# A nanobody against a fungal haloacid dehalogenase

Target, a haloacid dehalogenase from Leotiomycetes: MGKIRPEDPTSFHDIQLLSFDVYSTLIDEKGGLFSGLQPLLSRLPVPNPYANDLKYTLHAFQEFEHELQISRPALQYNKLLQLAYKAFAASIHLPEPSEEEAHHFGSLVGAWPAFPDTVAALKILKKHFRLVILSNIDNDSIAATISGPLKGVEFDAVYTAQDIGSYKPSLSNFKYLLEAVKVDLGVEKEHILHTAQALLVDHIPAKTMGMHSAWINREDEEETLEKIKGEVAFTWQFESLGEMAAAVEKEFESAKII

Starting nanobody: QVQLVESGGGSVQAGGSLRLSCAASGSLSDFDVLAWFRQAPGKGREGVAVIYSKPYYADAVKGRFTISQDNAKNTLYLQMNSLKPEDTAMYYCAALRDKAGWVPEDYWEENGYWGQGTQVTVSS

Predicted starting complex, target first:
């Protein structure tokens, strides 16, 4: 699988800044959500399809999450998760979770683990680029993620749904990023590489904005790509952030030696 | 309105096999969930196997029991191999109309369709 629409940056030397999606790109969001749901799911009798089928369970849960992001775009993500937790419990006929239980679930975001390659890859990438975050997240959760699972990585800026007042794929989030990076860091759109896993949430709006993007295909979504191929255009594709970091290092090492 | 009737129970020596059948008076395809439960003497009723998106099994029977459905015969089956004395119980066929797929035990009791049960006795 090559580039879908390669634009005229032919190398990483044309890039000055990486903007990152965080959850499912840097952080194992699906593993975190599934683990966090287990106390609720353990109340169901055996055999328990929900507790033993991550894909089935998260499909059911994330329908509520996505609906709330649309209907309540100003709601902070950790609070949105509390509402989604209660709605999911109701959908499987469990008693309403206590406020304390729902709050605990929403507070787990910052403890979700990084993928094994994430921190090492980000440290390599930091040697060559400014690093910023553009994430559908509340400020408390991203602060915990940066100080815990992403400890040791320095980001030049953090742009959140909470500060912006909307969730991706809204173009407002990407317009905010472009203006903020220009004002804060002096970097123009053509030198930004938006790096993300999600095709619909990140790469469709990146194409619409005329941004370069790198697809981190952690979830083997080639079939999804075929269904929407005219709606995305990314400059690079990798299966992990570690693979991207290796490609970057190879290119910069070769140029510097000579 | 829909009746479920189990058959195929009986006595067997440990290591033996039995196949339970559950005949439905209406279409089994009208249900979202099909399941087998069992209840040993003096114990609560417990789930054994379920079909929703795919088959799921309790750990105690995994690898030994197989749940299946024959749409042509409108019948749910439980193939029970390598039977143990601890498998001795009344076995119940159950069905549920609910998009949730899997639900709490009291919801099953209140909203599920249940057979009368068939006794399985495994002697050592």
């Amino acid at each position: 699988m090559g580039k879908i629409r390669p634009e005229d940056p032919t190398s990483f030397h044309d890039i000055q800044l990486l903007s990152f999606d965080v959850y499912s790109t840097l952080i194992d969001e699906k593993g975190g959500l599934f683990s966090g749901l287990q106390p609720l799911l353990s109340r169901l009798p055996v055999p328990n399809p929900y507790a033993n089928d991550l894909k089935y369970t998260l499909h059911a849960f994330q329908e509520f999450e996505h609906e709330l992001q649309i209907s309540r775009p100003a709601l902070q993500y950790n609070k949105l998760l509390q509402l989604a937790y209660k709605a999911f419990a109701a959908s499987i006929h469990l008693p309403e979770p206590s406020e304390e239980e729902a709050h605990h679930f929403g507070s787990l975001v910052g403890a979700w683990p990084a993928f094994p390659d994430t921190v090492a890859a980000l440290k390599i990438l930091k040697k060559h680029f400014r690093l910023v975050i553009l994430s559908n997240i509340d400020n408390d959760s991203i602060a915990a993620t940066i100080s815990g699972p992403l400890k040791g990585v320095e980001f030049d800026a953090v742009y959140t749904a909470q500060d912006i007042g909307s969730y991706k794929p809204s173009l407002s989030n990407f317009k905010y990023l472009l203006e903020a990076v220009k004002v804060d860091l002096g970097v123009e759109k053509e030198h930004i590489l938006h790096t993300a896993q999600a095709l619909l949430v990140d790469h469709i709006p990146a194409k619409t904005m005329g941004m370069h993007s790198a697809w981190i295909n952690r979830e083997d979504e080639e079939e999804t790509l075929e269904k929407i191929k005219g709606e995305v255009a990314f400059t690079w594709q990798f299966e992990s952030l570690g693979e991207m970091a290796a490609a970057v290092e190879k290119e910069f090492e070769s140029a510097k030696i000579i | 309105q829909v009746q479920l009737v189990e058959s195929g129970g009986g006595s067997v020596q440990a290591g033996g096999s039995l196949r339970l059948s559950c005949a439905a008076s209406g279409s089994l395809s009208d249900f979202d969930v099909l399941a087998w439960f069992r209840q040993a003497p003096g114990k609560g009723r417990e789930g054994v196997a379920v079909i929703y998106s795919k088959p799921y099994y309790a750990d105690a029977v995994k690898g030994r029991f197989t749940i299946s459905q024959d749409n042509a015969k409108n019948t749910l089956y439980l193939q029970m191999n390598s039977l143990k004395p601890e498998d001795t119980a009344m076995y119940y066929c159950a069905a549920l109309r609910d998009k949730a797929g899997w639900v709490p035990e009291d919801y099953w009791e209140e909203n599920g369709y249940w057979g009368q049960g068939t006794q399985v006795t495994v002697s050592s």

The site combined target loop residues, including Leu44, Pro45, Pro47, Asn48, Asp53, His93 and Leu94, with the helical residues Pro49, Tyr50, Tyr56 and Ile92. The nanobody met it with its CDR2 and CDR3 loops. Numbering is sequential along each chain, not an antibody scheme, and both proteins have a Tyr56.

All structures were models, and computation alone decided whether a change strengthened binding, weakened it or left it alone. Each mutant was built on the running best and compared with it.

## The CDR2 contacts

Changing nanobody tyrosine 52 to methionine was predicted to stabilize the complex. The tyrosine had rested against target Tyr56 and hydrogen-bonded to it. Methionine gave up that bond but touched both target Tyr56 and Pro49, suggesting that nonpolar fit mattered more here than a hydroxyl. This mutant became the running best.

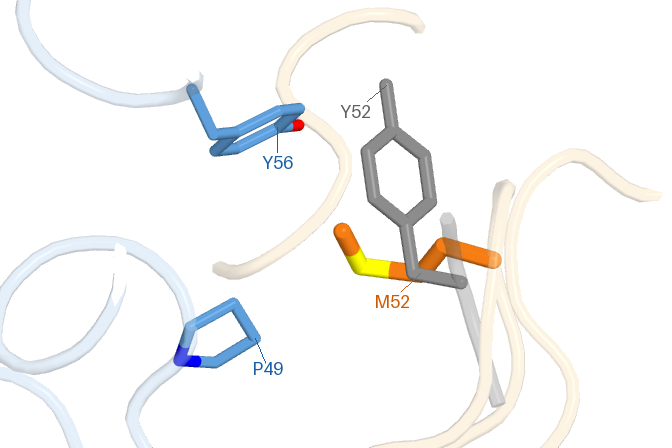
Tyrosine 52 to methionine beside target Pro49 and Tyr56, with the old side chain gray, the new one orange and target residues blue. Only one of the repeated predictions is pictured each time, with dashes for its possible hydrogen bonds; the text counts only contacts that most of the models share.

Nanobody tyrosine 56 to arginine was predicted to destabilize the complex severely, and was dropped. The tyrosine had lain against target Pro47 and Pro49 while hydrogen-bonding to Asp53, and the mutant could not be placed reliably. Arginine might seem a natural partner for aspartate, but it probably could not replace a flat ring lying against prolines.

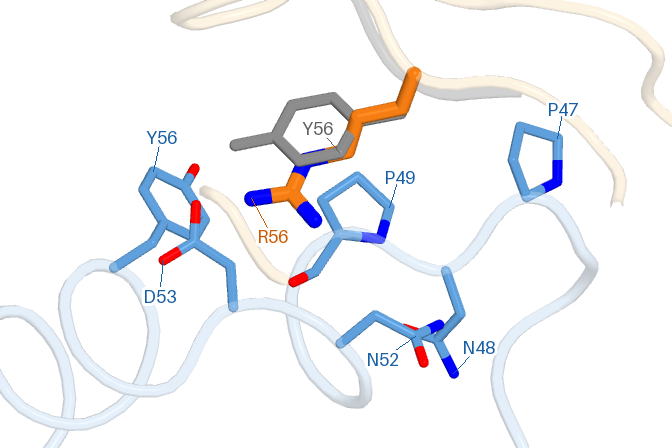
Tyrosine 56 to arginine, overlaid on the earlier pose near target Pro47, Pro49 and Asp53.

## The periphery of the interface

With CDR3 glutamate 110 changed to lysine, the prediction was a more stable complex. Neither residue made lasting contact with the target, so the contacts did not explain the gain, though reversing a charge can act at a distance. Lys110 was carried forward.

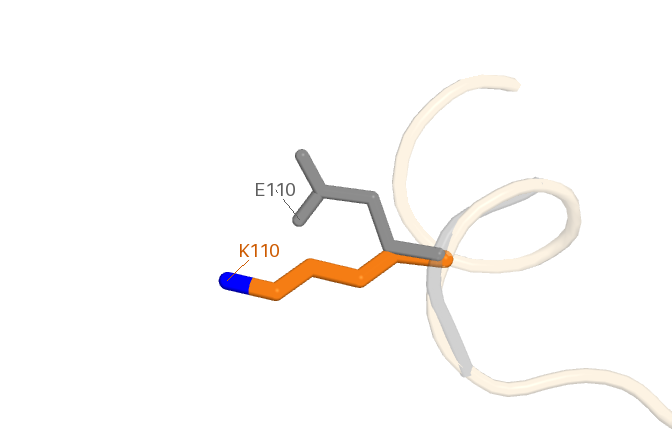
Glutamate 110 to lysine, with no target residue close enough to draw.

Changing CDR2 tyrosine 57 to serine was predicted to destabilize the complex greatly. The tyrosine had only grazed target Pro47, yet the mutant had no dependable binding position. So light a contact hardly explained the loss, and the ring may instead have supported the nanobody's own structure. Tyr57 stayed.

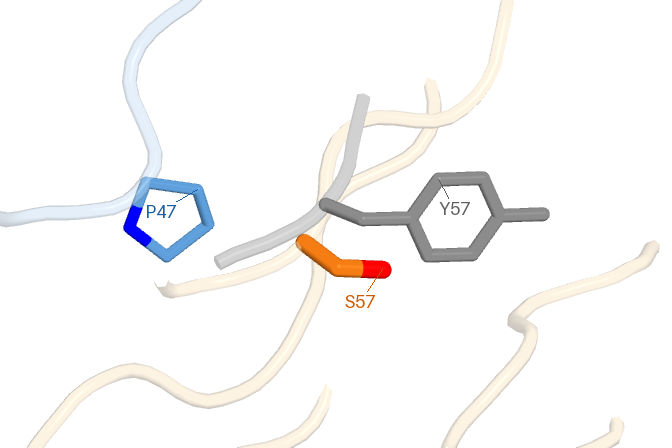
Tyrosine 57 to serine near target Pro47.

CDR3 glycine 112 to alanine left predicted stability about the same. Neither residue engaged the target, and the added methyl group seemed to be tolerated without benefit. It was not kept.

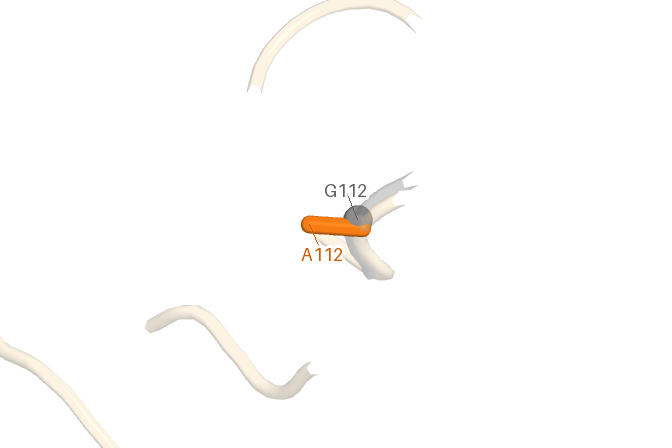
Glycine 112 to alanine, with no target residue within drawing range.

## Across the CDR loops

One mutant combined nanobody alanine 58 to serine, alanine 100 to proline and valine 103 to proline, and was predicted to destabilize the complex sharply. Ala58 had brushed target Val46 and Pro47. In CDR3, Ala100 had touched target Ile92 and made a backbone hydrogen bond to Tyr50, while Val103 had rested against His93. The mutant's placement was uncertain. Proline restricts the backbone and lacks an amide hydrogen, so two of them may have distorted CDR3, although no change was tested alone. All three were discarded.

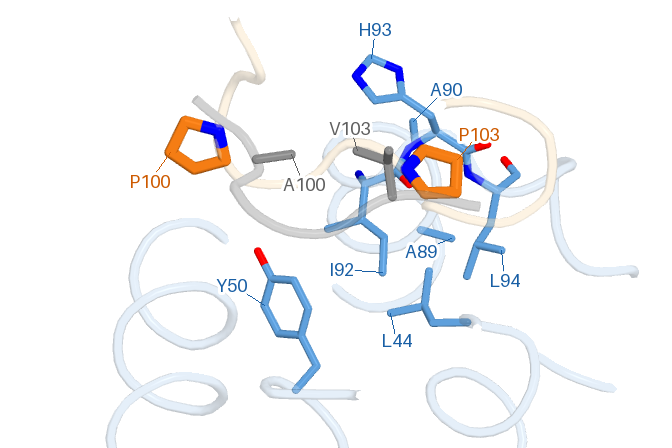
Alanine 100 and valine 103 to proline, overlaid on the earlier pose near target Tyr50, Ile92 and His93.

Together, nanobody methionine 52 to phenylalanine, alanine 58 to serine and lysine 99 to arginine were predicted neither to stabilize nor to destabilize the complex appreciably. Met52 had by then touched only target Tyr56, whereas phenylalanine also reached Pro49 and Tyr50. Ser58 kept alanine's light contacts, and Arg99 grazed target Tyr56, which lysine had not. Elsewhere, nanobody Val50 gained contact with target Pro49 and nanobody Ser53 hydrogen-bonded to target Asp53, but nanobody Lys54 lost its salt bridge to that aspartate. Gains and losses may have cancelled, and nothing was kept. The tolerance of Ser58 here cast more suspicion on the earlier prolines.

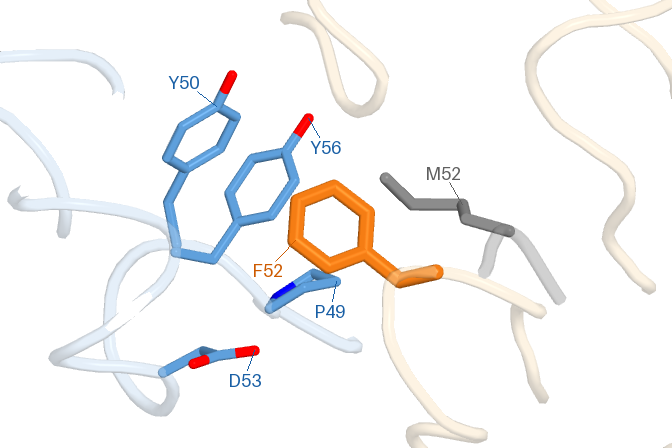
Methionine 52 to phenylalanine among target Pro49, Tyr50, Asp53 and Tyr56.

Nanobody valine 33 to isoleucine, methionine 52 to isoleucine and aspartate 98 to threonine were jointly predicted to stabilize the complex. Position 33, in CDR1, had no lasting target contact either way. Ile52 leaned on target Pro49 instead of Tyr56, and Thr98 only brushed target His93, where aspartate had made close contact and a hydrogen bond.

The rest of CDR3 adjusted too. Ala100 lost its backbone bond to target Tyr50 and Val103 left His93, while the Gly101 backbone bonded to target Tyr50 and Tyr56, and Trp102 gained contact with Asn48. The loop may have seated better, but no single change could be credited. All three entered the running best.

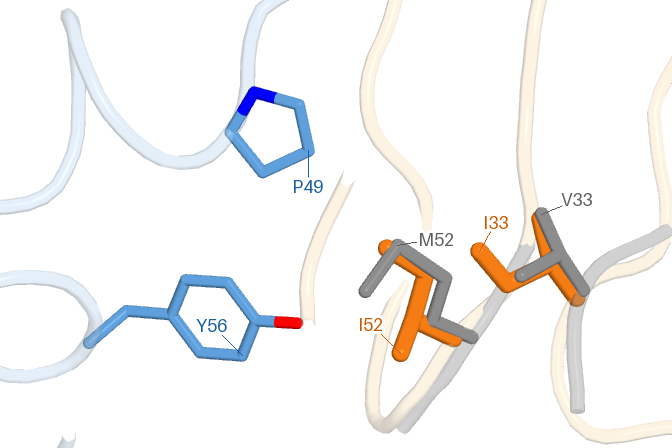
Methionine 52 to isoleucine and valine 33 to isoleucine, shown with target Pro49 and Tyr56.

## Aromatic side chains and the CDR3 backbone

A large destabilization was predicted when nanobody tyrosine 56 to glutamate, glycine 101 to lysine and tryptophan 102 to tyrosine were combined. Trp102 had spread over target Leu44, Pro45 and Pro47 through Tyr50, hydrogen-bonding to the backbones of Pro45 and Pro47. No credible binding arrangement remained. Glutamate could have repelled target Asp53, lysine could have disturbed the Gly101 backbone bonds, and tyrosine offered a smaller ring. Their effects could not be separated, and the mutant was set aside.

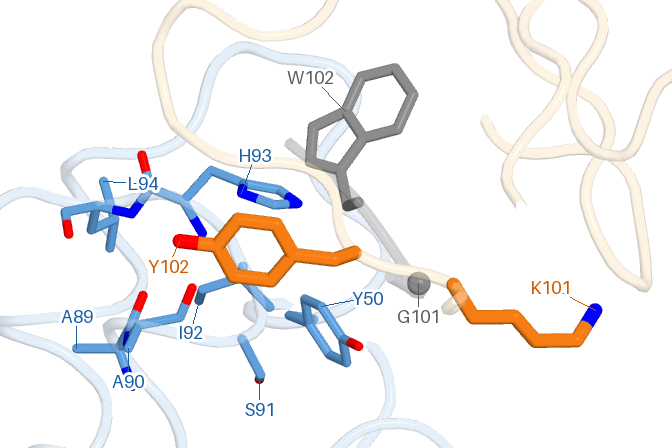
Tryptophan 102 to tyrosine and glycine 101 to lysine, overlaid on the earlier pose near target Tyr50, Ile92 and His93.

Nanobody tyrosine 57 to arginine was predicted to destabilize the complex strongly and was not kept. Tyrosine's faint contact with target Pro47 gave way to an unresolved placement. Like the small serine, a long, charged side chain apparently could not stand in for the ring.

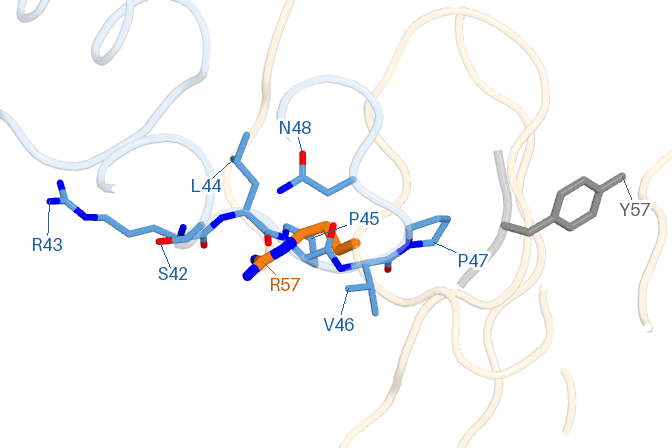
Tyrosine 57 to arginine, overlaid on the earlier pose beside target Ser42 through Asn48.

On its own, nanobody glycine 101 to arginine made the predicted complex far less stable. Glycine's backbone had bonded to target Tyr50 and Tyr56, whereas the mutant found no reliable seat. That close approach may require glycine's small size or unusual backbone angles, which would also fit the earlier mutant containing lysine. Gly101 remained.

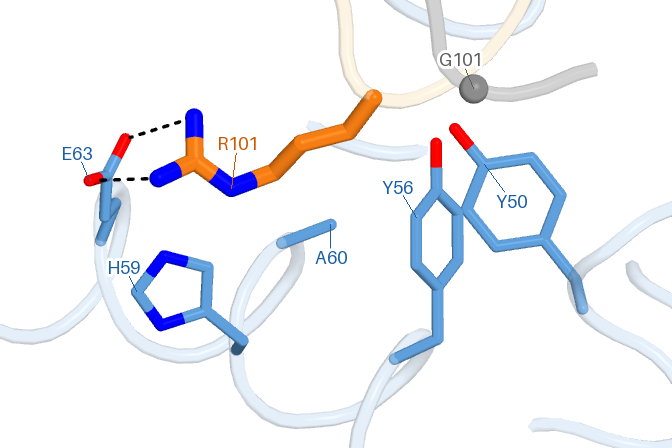
Glycine 101 to arginine near target Tyr50, Tyr56, His59 and Glu63.

Changing nanobody tyrosine 56 to lysine was predicted to destabilize the complex heavily. The tyrosine had touched target Pro49 and Asp53 and hydrogen-bonded to the latter, and without it the binding position was undefined. Every mutant with a charge here had fared badly, suggesting a need for both ring and hydroxyl. The tyrosine was retained.

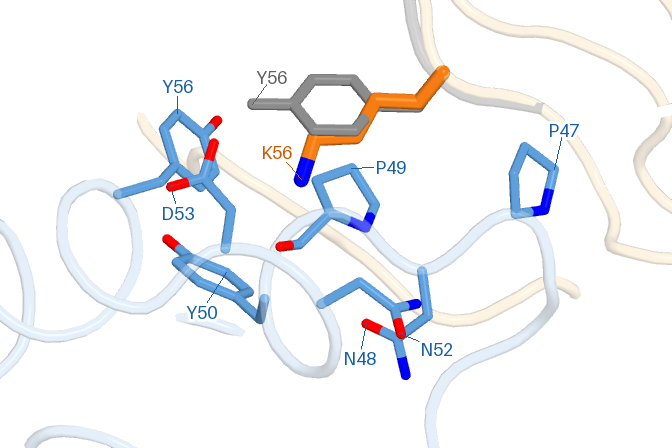
Tyrosine 56 to lysine, overlaid on the earlier pose near target Pro49 and Asp53.

For nanobody tyrosine 57 to tryptophan, the prediction was a steep loss of stability. A light touch on target Pro47 was again replaced by no trustworthy placement, and the change was dropped. Since serine, arginine and a larger aromatic had all done poorly, tyrosine's particular shape probably mattered, for reasons the target contacts did not reveal.

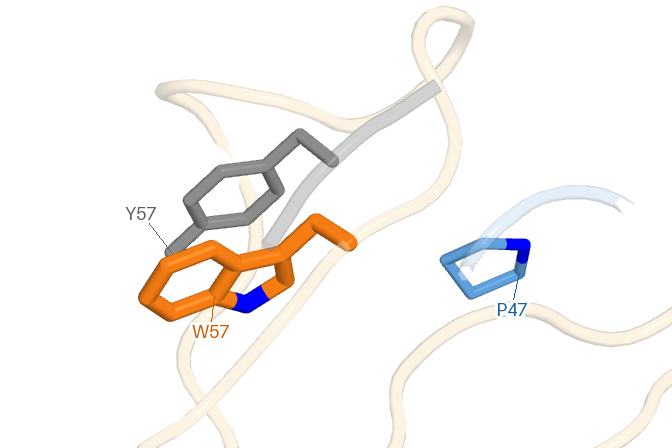
Tyrosine 57 to tryptophan near target Pro47.

Nanobody proline 104 to leucine was predicted to destabilize the complex profoundly and was discarded. Proline had nestled against target Leu44, His93 and Leu94, while the mutant could not be positioned with confidence. Leucine is also nonpolar, so proline's compactness or its hold on the CDR3 backbone probably counted.

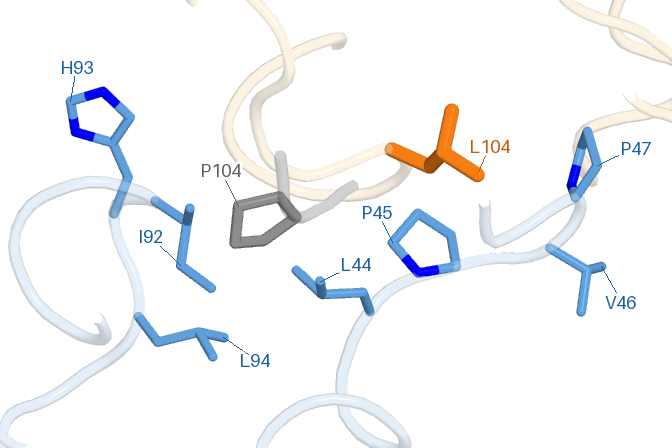
Proline 104 to leucine, overlaid on the earlier pose near target Leu44, His93 and Leu94.

## What the target wants

The best design carried Ile33, Ile52, Thr98 and Lys110. Its complex was predicted to be far more stable than the starting one, and its interface was modelled with confidence.

Final nanobody: QVQLVESGGGSVQAGGSLRLSCAASGSLSDFDILAWFRQAPGKGREGVAVIISKPYYADAVKGRFTISQDNAKNTLYLQMNSLKPEDTAMYYCAALRTKAGWVPEDYWEKNGYWGQGTQVTVSS

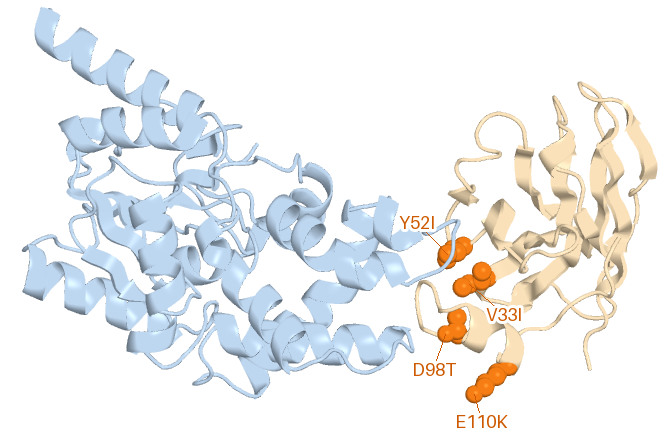
The final complex, with the target pale blue, the nanobody pale orange and side chains that differ from the start as orange spheres.

The predictions favored a largely nonpolar fit, secured by a few polar bonds. In CDR3, that meant a broad ring, Trp102, across the target's proline-rich stretch, although it was never changed alone. Beside it, a minimal Gly101 brought its backbone to target Tyr50 and Tyr56, and a compact Pro104 met Leu44, His93 and Leu94. Nanobody Ala100 and Tyr107 covered target Ile92 and His93.

In CDR2, the predictions favored Tyr56 against target Pro49 and Asp53, a nonpolar residue at 52, and Tyr57 despite its slight contact. Nanobody Val50 touched target Pro47, and Lys54 paired with Asp53. Outside the contacts, lysine was preferred to glutamate at nanobody position 110.

On the nanobody, the predictions argued against charges at 56, replacing Tyr57, long side chains at 101, leucine at 104 and, less certainly, prolines at 100 and 103 together.